Scientist: A lone tyrosine sits on a strand beside helices at this site on ZapA, a cell division protein from a Bdellovibrionales bacterium.

Target: MASIETLIAGKKYVLSSDDSEEHLEEVAQMVAKKIAAIQKDRPNLGLEKASIIAAFDFASLLIKGKKQGQEYRSAILNRAHQMLEKFNSELSASS

Starting minibinder: SEEEVVEIDIDESAERIERIIEGEEGVEEEIEEEAEEEEGEEGRVAFLIAAALVGARALLRFFN

In silico complex, binder last:
């Protein structure tokens, strides 16, 4: 288990995980940078609101990435299935 | 009173938050609802930062 101390929006957090320290630091920096960018763009936002937006943004990107991959795979499989059905039907009709 | 250091166990938080993300619908709403169960602003912020950390970690793992 790795443990690191990090600063997020001026407040100290101790993060722990079974991940490596290197990965944990990378994740921490991503979050710190995202929150800082949100607050820079909207200086009126408190940390609570900025954190909600950051969490949702990361989740949204993951969901979109997974969906695009699933839709691509499904479209290919569906097209292949349609072509096989049409091919088989044409073979039966011509025999 | 003020807590100078807030501790977040990312693995402890991950199962619940990842389940919310995998549901795909109403993710922001569900995260807000879970945060409201925490006591005080400090507790809510800690949960929300935990949610951001879990999301960021999942994103890195997905695109790695």
């Amino acid at each position: 288990m790795a443990s690191i101390e990090t600063l997020i929006a001026g407040k100290k957090y101790v993060l722990s995980s079974d991940d490596s320290e290197e990965h944990l630091e990378e994740v921490a920096q991503m979050v710190a940078k995202k929150i800082a960018a949100i607050q820079k763009d909207r200086p009126n936002l408190g940390l609570e609101k900025a954190s909600i937006i950051a969490a949702f943004d990361f989740a949204s990107l993951l969901i979109k990435g997974k969906k695009q991959g699933q839709e691509y795979r499904s479209a290919i499989l569906n097209r292949a299935h349609q072509m096989l059905e049409k091919f088989n039907s044409e073979l039966s009709a011509s025999s | 009173s003020e807590e100078e250091v807030v501790e977040i166990d990312i693995d402890e938080s991950a199962e619940r938050i990842e389940r919310i993300i995998e549901g795909e619908e109403g993710v922001e709403e569900e995260i807000e609802e879970e945060a409201e169960e925490e006591e005080g602003e400090e507790g809510r912020v800690a949960f929300l930062i935990a949610a951001a950390l879990v999301g960021a970690r999942a994103l890195l793992r997905f695109f790695n």

Colleague: The binder pairs its strand with the one carrying target Tyr13 and lays its third helix across a largely hydrophobic surface. All structures and outcomes here are computed, not measured.

Scientist: The first trial mutates binder Glu4 to Arg, Glu32 to Asp and Phe62 to Tyr. Which binds more strongly, variant or starting baseline?

Colleague: The baseline is predicted stronger. In the second helix, the shorter Asp32 loses target Ile52. In the third, Tyr62 keeps target Gly65 but loses Leu62 and Lys66. Loop residue Arg4 finds no steady partner.

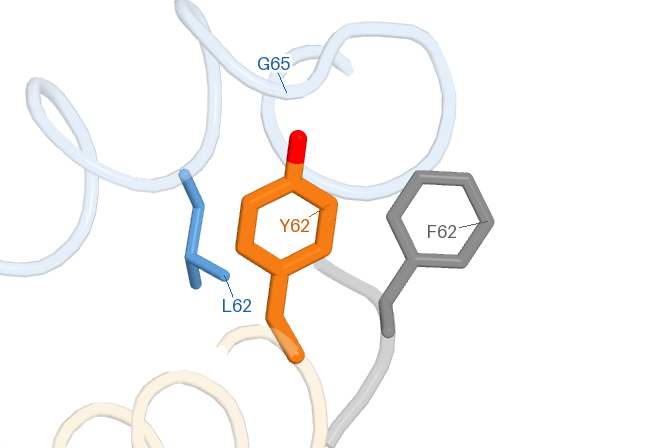
Phe62 to Tyr by target Leu62 and Gly65, old binder overlaid on the new pose, with old side chain gray, new orange and target blue. Only one of the repeated predictions is pictured each time, with dashes for its possible hydrogen bonds; a bond that most other predictions lack is treated as absent in the text.

Scientist: Are Glu28 to Val and Leu60 to Asn likely to make it stickier?

Colleague: No, it is predicted less sticky. Second-helix Val28 keeps target Phe56 but loses Ile52. Third-helix Asn60 hydrogen-bonds to target Glu26 but gives up Val27, perhaps a poor exchange for nonpolar packing.

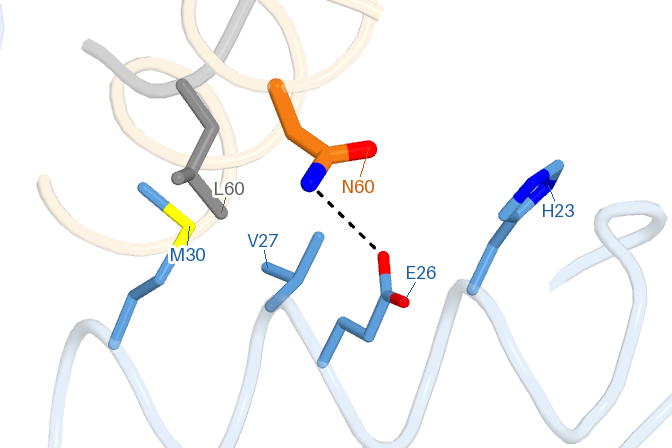
Leu60 to Asn near target Glu26, Val27 and Met30.

Scientist: With Val5 to Ile, Asp9 to Glu and Glu42 to Ile, does it bind more or less avidly?

Colleague: Far less avidly, by prediction. In the baseline, Val5, just before the strand, touches target Val14, and third-helix Glu42 pairs with target Lys11. The variant has no reliable placement, leaving the cause unclear.

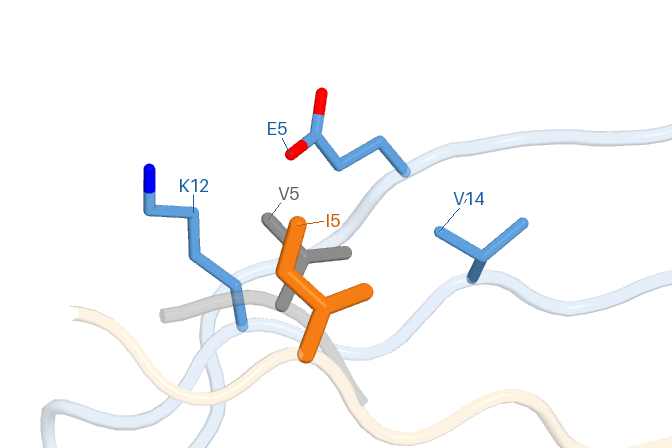
Val5 to Ile near target Lys12 and Val14.

Scientist: Do Glu24 to Gly and Val45 to Thr give the target a stronger partner?

Colleague: Yes, a stronger one is predicted, and it becomes the baseline. Third-helix Thr45, shaped like valine, keeps target Leu47 while adding a hydrogen bond to Glu48. Loop residue Gly24 loses the salt bridge to target Lys67, but binder Glu22 gains one to Lys66. Either mutation could be responsible.

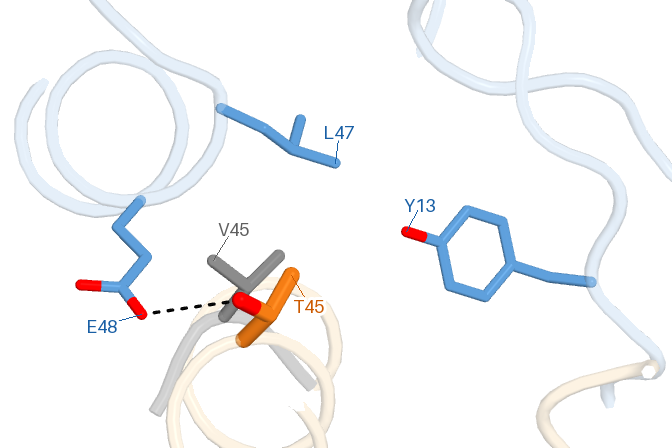
Val45 to Thr beside target Leu47 and Glu48.

Scientist: Is binding tighter or looser with Ile10 to Val and Asp11 to Asn, in the first helix?

Colleague: Looser, in the prediction. Val10 keeps its backbone bond to target Ser16 but loses Ser17. Asn11 replaces a like-charge encounter with target Asp18 by a hydrogen bond, yet both it and binder Arg57 lose their bonds to target Ser17, which may matter more.

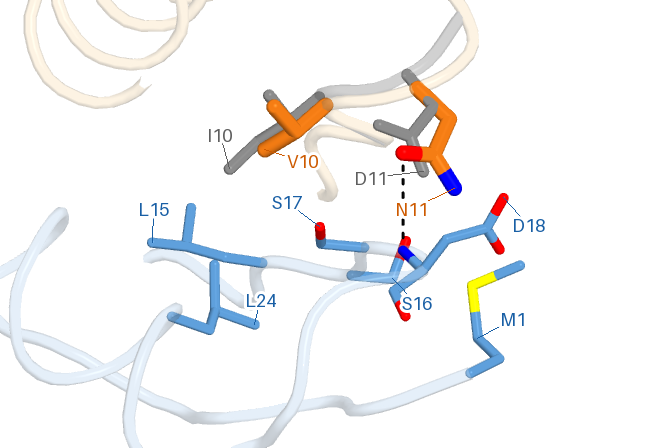
Ile10 to Val and Asp11 to Asn near target Ser16, Ser17 and Asp18.

Scientist: How do Glu7 to Phe and Ile8 to Trp rank against the baseline?

Colleague: The baseline is predicted far stronger. The strand stays paired and Phe7 still touches target Val14, but Trp8 loses isoleucine's packing against target Tyr13 and Leu15. The large ring probably fits poorly there.

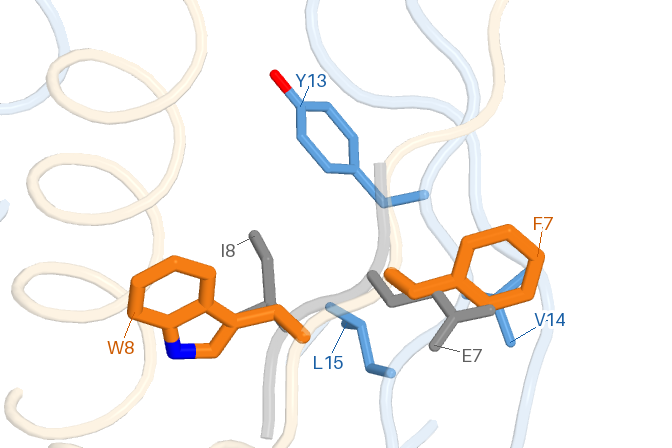
Glu7 to Phe and Ile8 to Trp along target Tyr13, Val14 and Leu15.

Scientist: Would Asp9 to Arg and Arg44 to Pro make it stickier?

Colleague: No, it is expected to be much less sticky. Strand position 9 only grazes target Ser16 either way. Pro44 loses the salt bridge to target Glu48 and, lacking a backbone NH, may disturb the third helix.

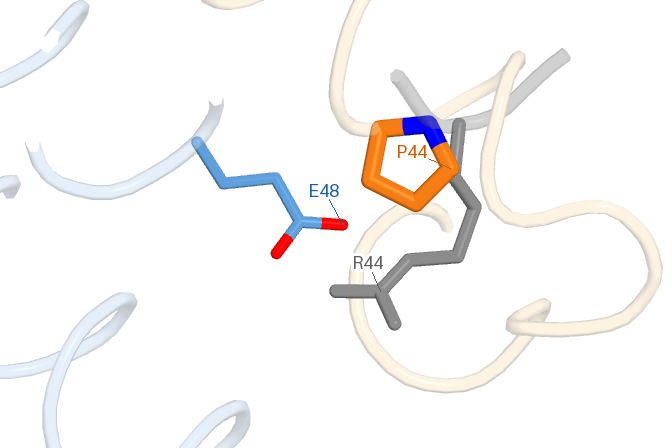
Arg44 to Pro near target Glu48, old binder overlaid on the new pose.

Scientist: Is binding more or less avid with Arg44 to Asn and Thr45 to Asn?

Colleague: Much less avid, as modelled. Short, neutral Asn44 cannot form that salt bridge, and Asn45 touches target Leu47 and Glu48 without threonine's hydrogen bond. With the previous trial, this suggests Arg44 matters.

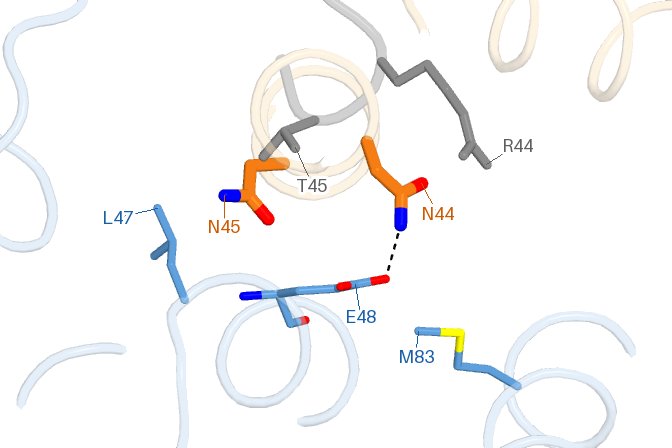
Arg44 to Asn and Thr45 to Asn near target Leu47 and Glu48, old binder overlaid on the new pose.

Scientist: Do Ile8 to Met, Glu22 to Lys and Phe62 to Tyr make a stronger partner?

Colleague: No, a far weaker one is predicted. Met8 and Tyr62 keep their predecessors' contacts, but first-helix Lys22 loses the salt bridge to target Lys66, and the second helix loses target Ile52. The charge reversal is a plausible cause, though not isolated.

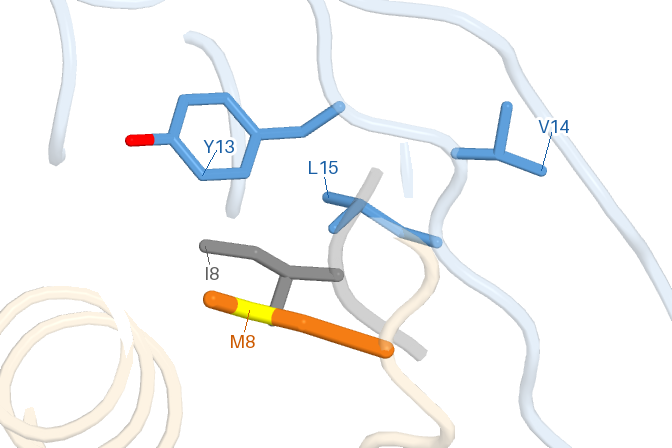
Ile8 to Met beside target Tyr13 and Leu15, old binder overlaid on the new pose.

Scientist: Tighter or looser with Ile31 to Phe, Gly55 to Ser and Ala56 to Leu?

Colleague: Predicted tighter, so this becomes the baseline. Second-helix Phe31 rests against target Ala55 and Ala59, where isoleucine only brushed Ala55. In the third helix, Ser55 meets target Phe58 and Ala59, while Leu56 adds target Val27 and Val31 to alanine's Met30 and Phe58. The larger side chains seem to fill spare room.

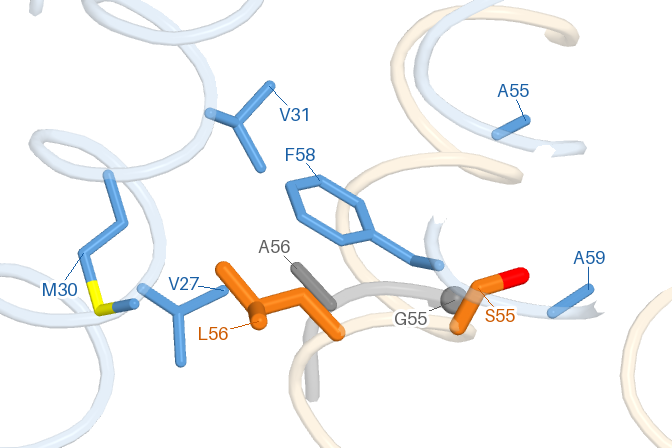
Gly55 to Ser and Ala56 to Leu among target Val27, Met30, Val31, Phe58 and Ala59.

Scientist: Which ranks higher, the baseline or a variant with Glu3 to Asn and Glu28 to Arg?

Colleague: The variant appears stronger in the prediction and is carried forward. Loop position 3 has no steady partner either way, and Arg28 lies against target Ile52 and Phe56, as glutamate did. The contacts don't explain the gain.

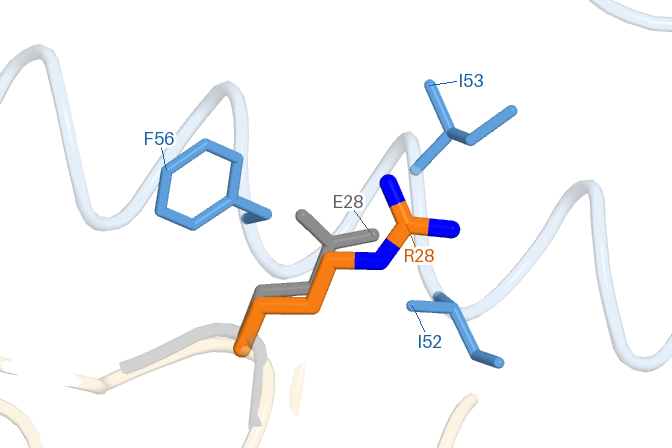
Glu28 to Arg beside target Ile52 and Phe56.

Scientist: Are Glu2 to Pro and Ala58 to Ser likely to add stickiness?

Colleague: No, predicted binding is about unchanged, and the baseline stays. Before and after, loop position 2 makes no lasting contact and third-helix position 58 just skims target Leu62.

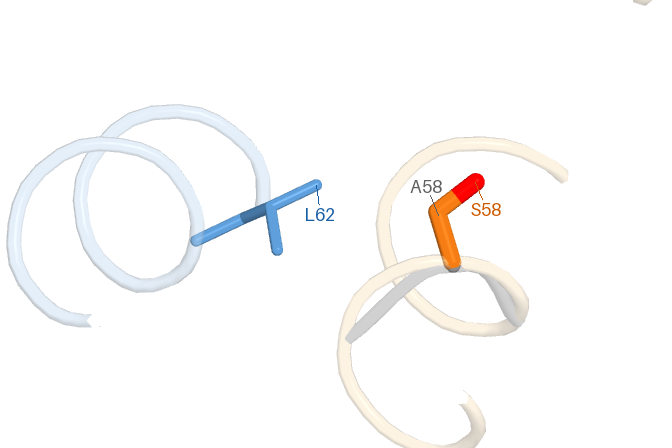
Ala58 to Ser near target Leu62.

Scientist: More or less avid with Ile8 to Arg, Glu22 to Trp and Ile49 to Phe?

Colleague: Far less avid, by prediction, with no trustworthy pose. Baseline Ile8 and third-helix Ile49 both lean on target Tyr13, so added charge and bulk may disrupt that cluster. Trp22 also cannot form a salt bridge with target Lys66.

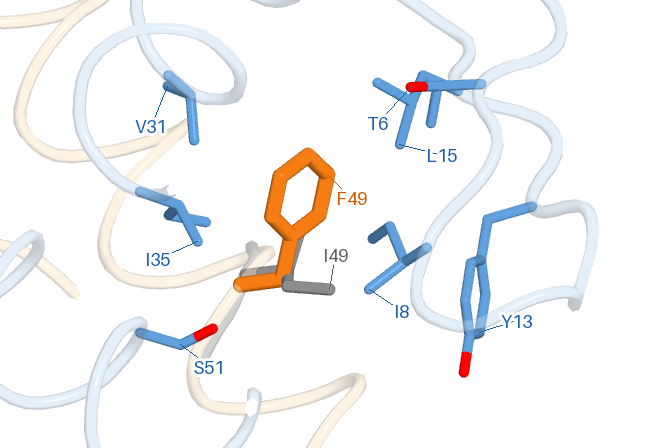
Ile49 to Phe near target Ile8 and Tyr13.

Scientist: Do Val6 to Ile, Arg28 to Glu and Leu56 to Ala yield a stronger partner?

Colleague: No, a weaker one is predicted. Strand residue Ile6 and the restored Glu28 keep the same partners, whereas Ala56 loses target Val27 and Val31. That fits leucine filling a hydrophobic hollow, though reversing Arg28 may contribute.

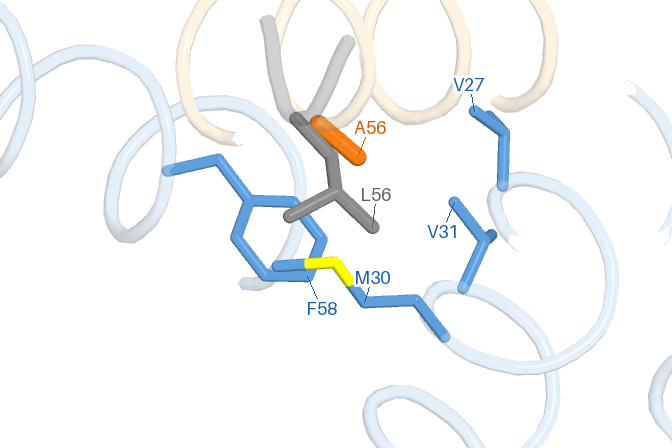
Leu56 to Ala among target Val27, Met30, Val31 and Phe58.

Scientist: Tighter or looser with Glu22 to Lys, Ala52 to Asn and Arg61 to Tyr?

Colleague: Predicted far looser, and the complex cannot be modelled confidently. Baseline Ala52, in the third helix, nestles against target Val31, Ala54 and Ala55, probably too cramped and nonpolar for asparagine. The other mutations remove the charges that paired with target Lys66 and Asp19.

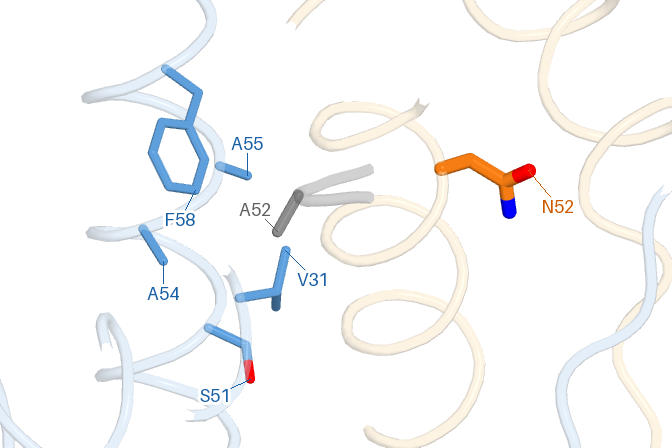
Ala52 to Asn near target Val31, Ala54 and Ala55, variant overlaid on the earlier pose.

Scientist: How do Ile8 to Val, Leu48 to Ile and Leu53 to Glu rank?

Colleague: The baseline is predicted far stronger, and the variant's position is uncertain. In the baseline's third helix, Leu48 meets target Ser51 and Ile52, while Leu53 sits among target Leu15, Val27, Ala28 and Val31. Burying glutamate there is likely costly, though the subtler mutations may hurt too.

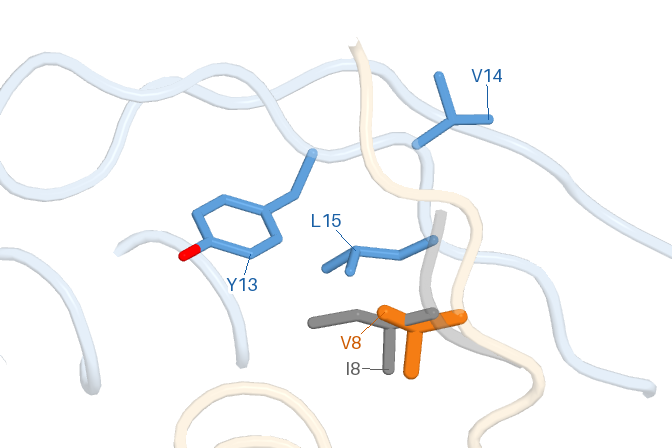
Ile8 to Val beside target Tyr13 and Leu15.

Scientist: Would Val6 to Ile and Asp9 to Asn make it stickier?

Colleague: No, it is expected to bind about equally, so the baseline stays. Ile6 preserves contact with target Tyr13 and the backbone bond to Val14, and position 9 remains peripheral. This suggests the earlier loss involving Ile6 comes from its companion mutations.

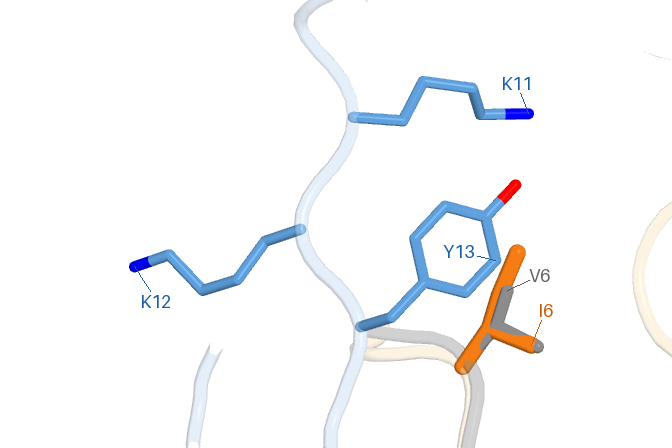
Val6 to Ile near target Lys12 and Tyr13.

Scientist: Which design is best overall?

Colleague: The one carrying Glu3 to Asn, Glu24 to Gly, Glu28 to Arg, Ile31 to Phe, Val45 to Thr, Gly55 to Ser and Ala56 to Leu. It is predicted to bind far better than the start, with a confidently modelled interface.

Final design: SENEVVEIDIDESAERIERIIEGGEGVREEFEEEAEEEEGEEGRTAFLIAAALVSLRALLRFFN

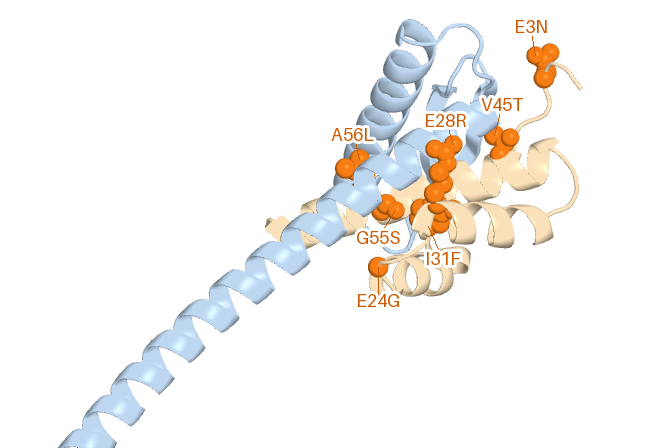
The final complex, target pale blue and binder pale orange, with side chains changed from the start as orange spheres.

Scientist: What does this target want from a binder?

Colleague: The predictions favor a strand paired with target Val14 and Ser16, with binder Ile8 and Ile49 against target Tyr13. They favor hydrophobic Phe31, Leu53 and Leu56 on the target's helical surface, with small residues at binder positions 52 and 55. Around that core, binder Asp11 bonds to target Ser17, while binder Glu22, Arg44 and Arg61 complement target Lys66, Glu48 and Asp19.

Mutations come in groups, so individual roles remain inferences. The predictions argue against bulk or charge at binder position 8, polar replacements at 52, 53 or 60, and removing those complementary charges.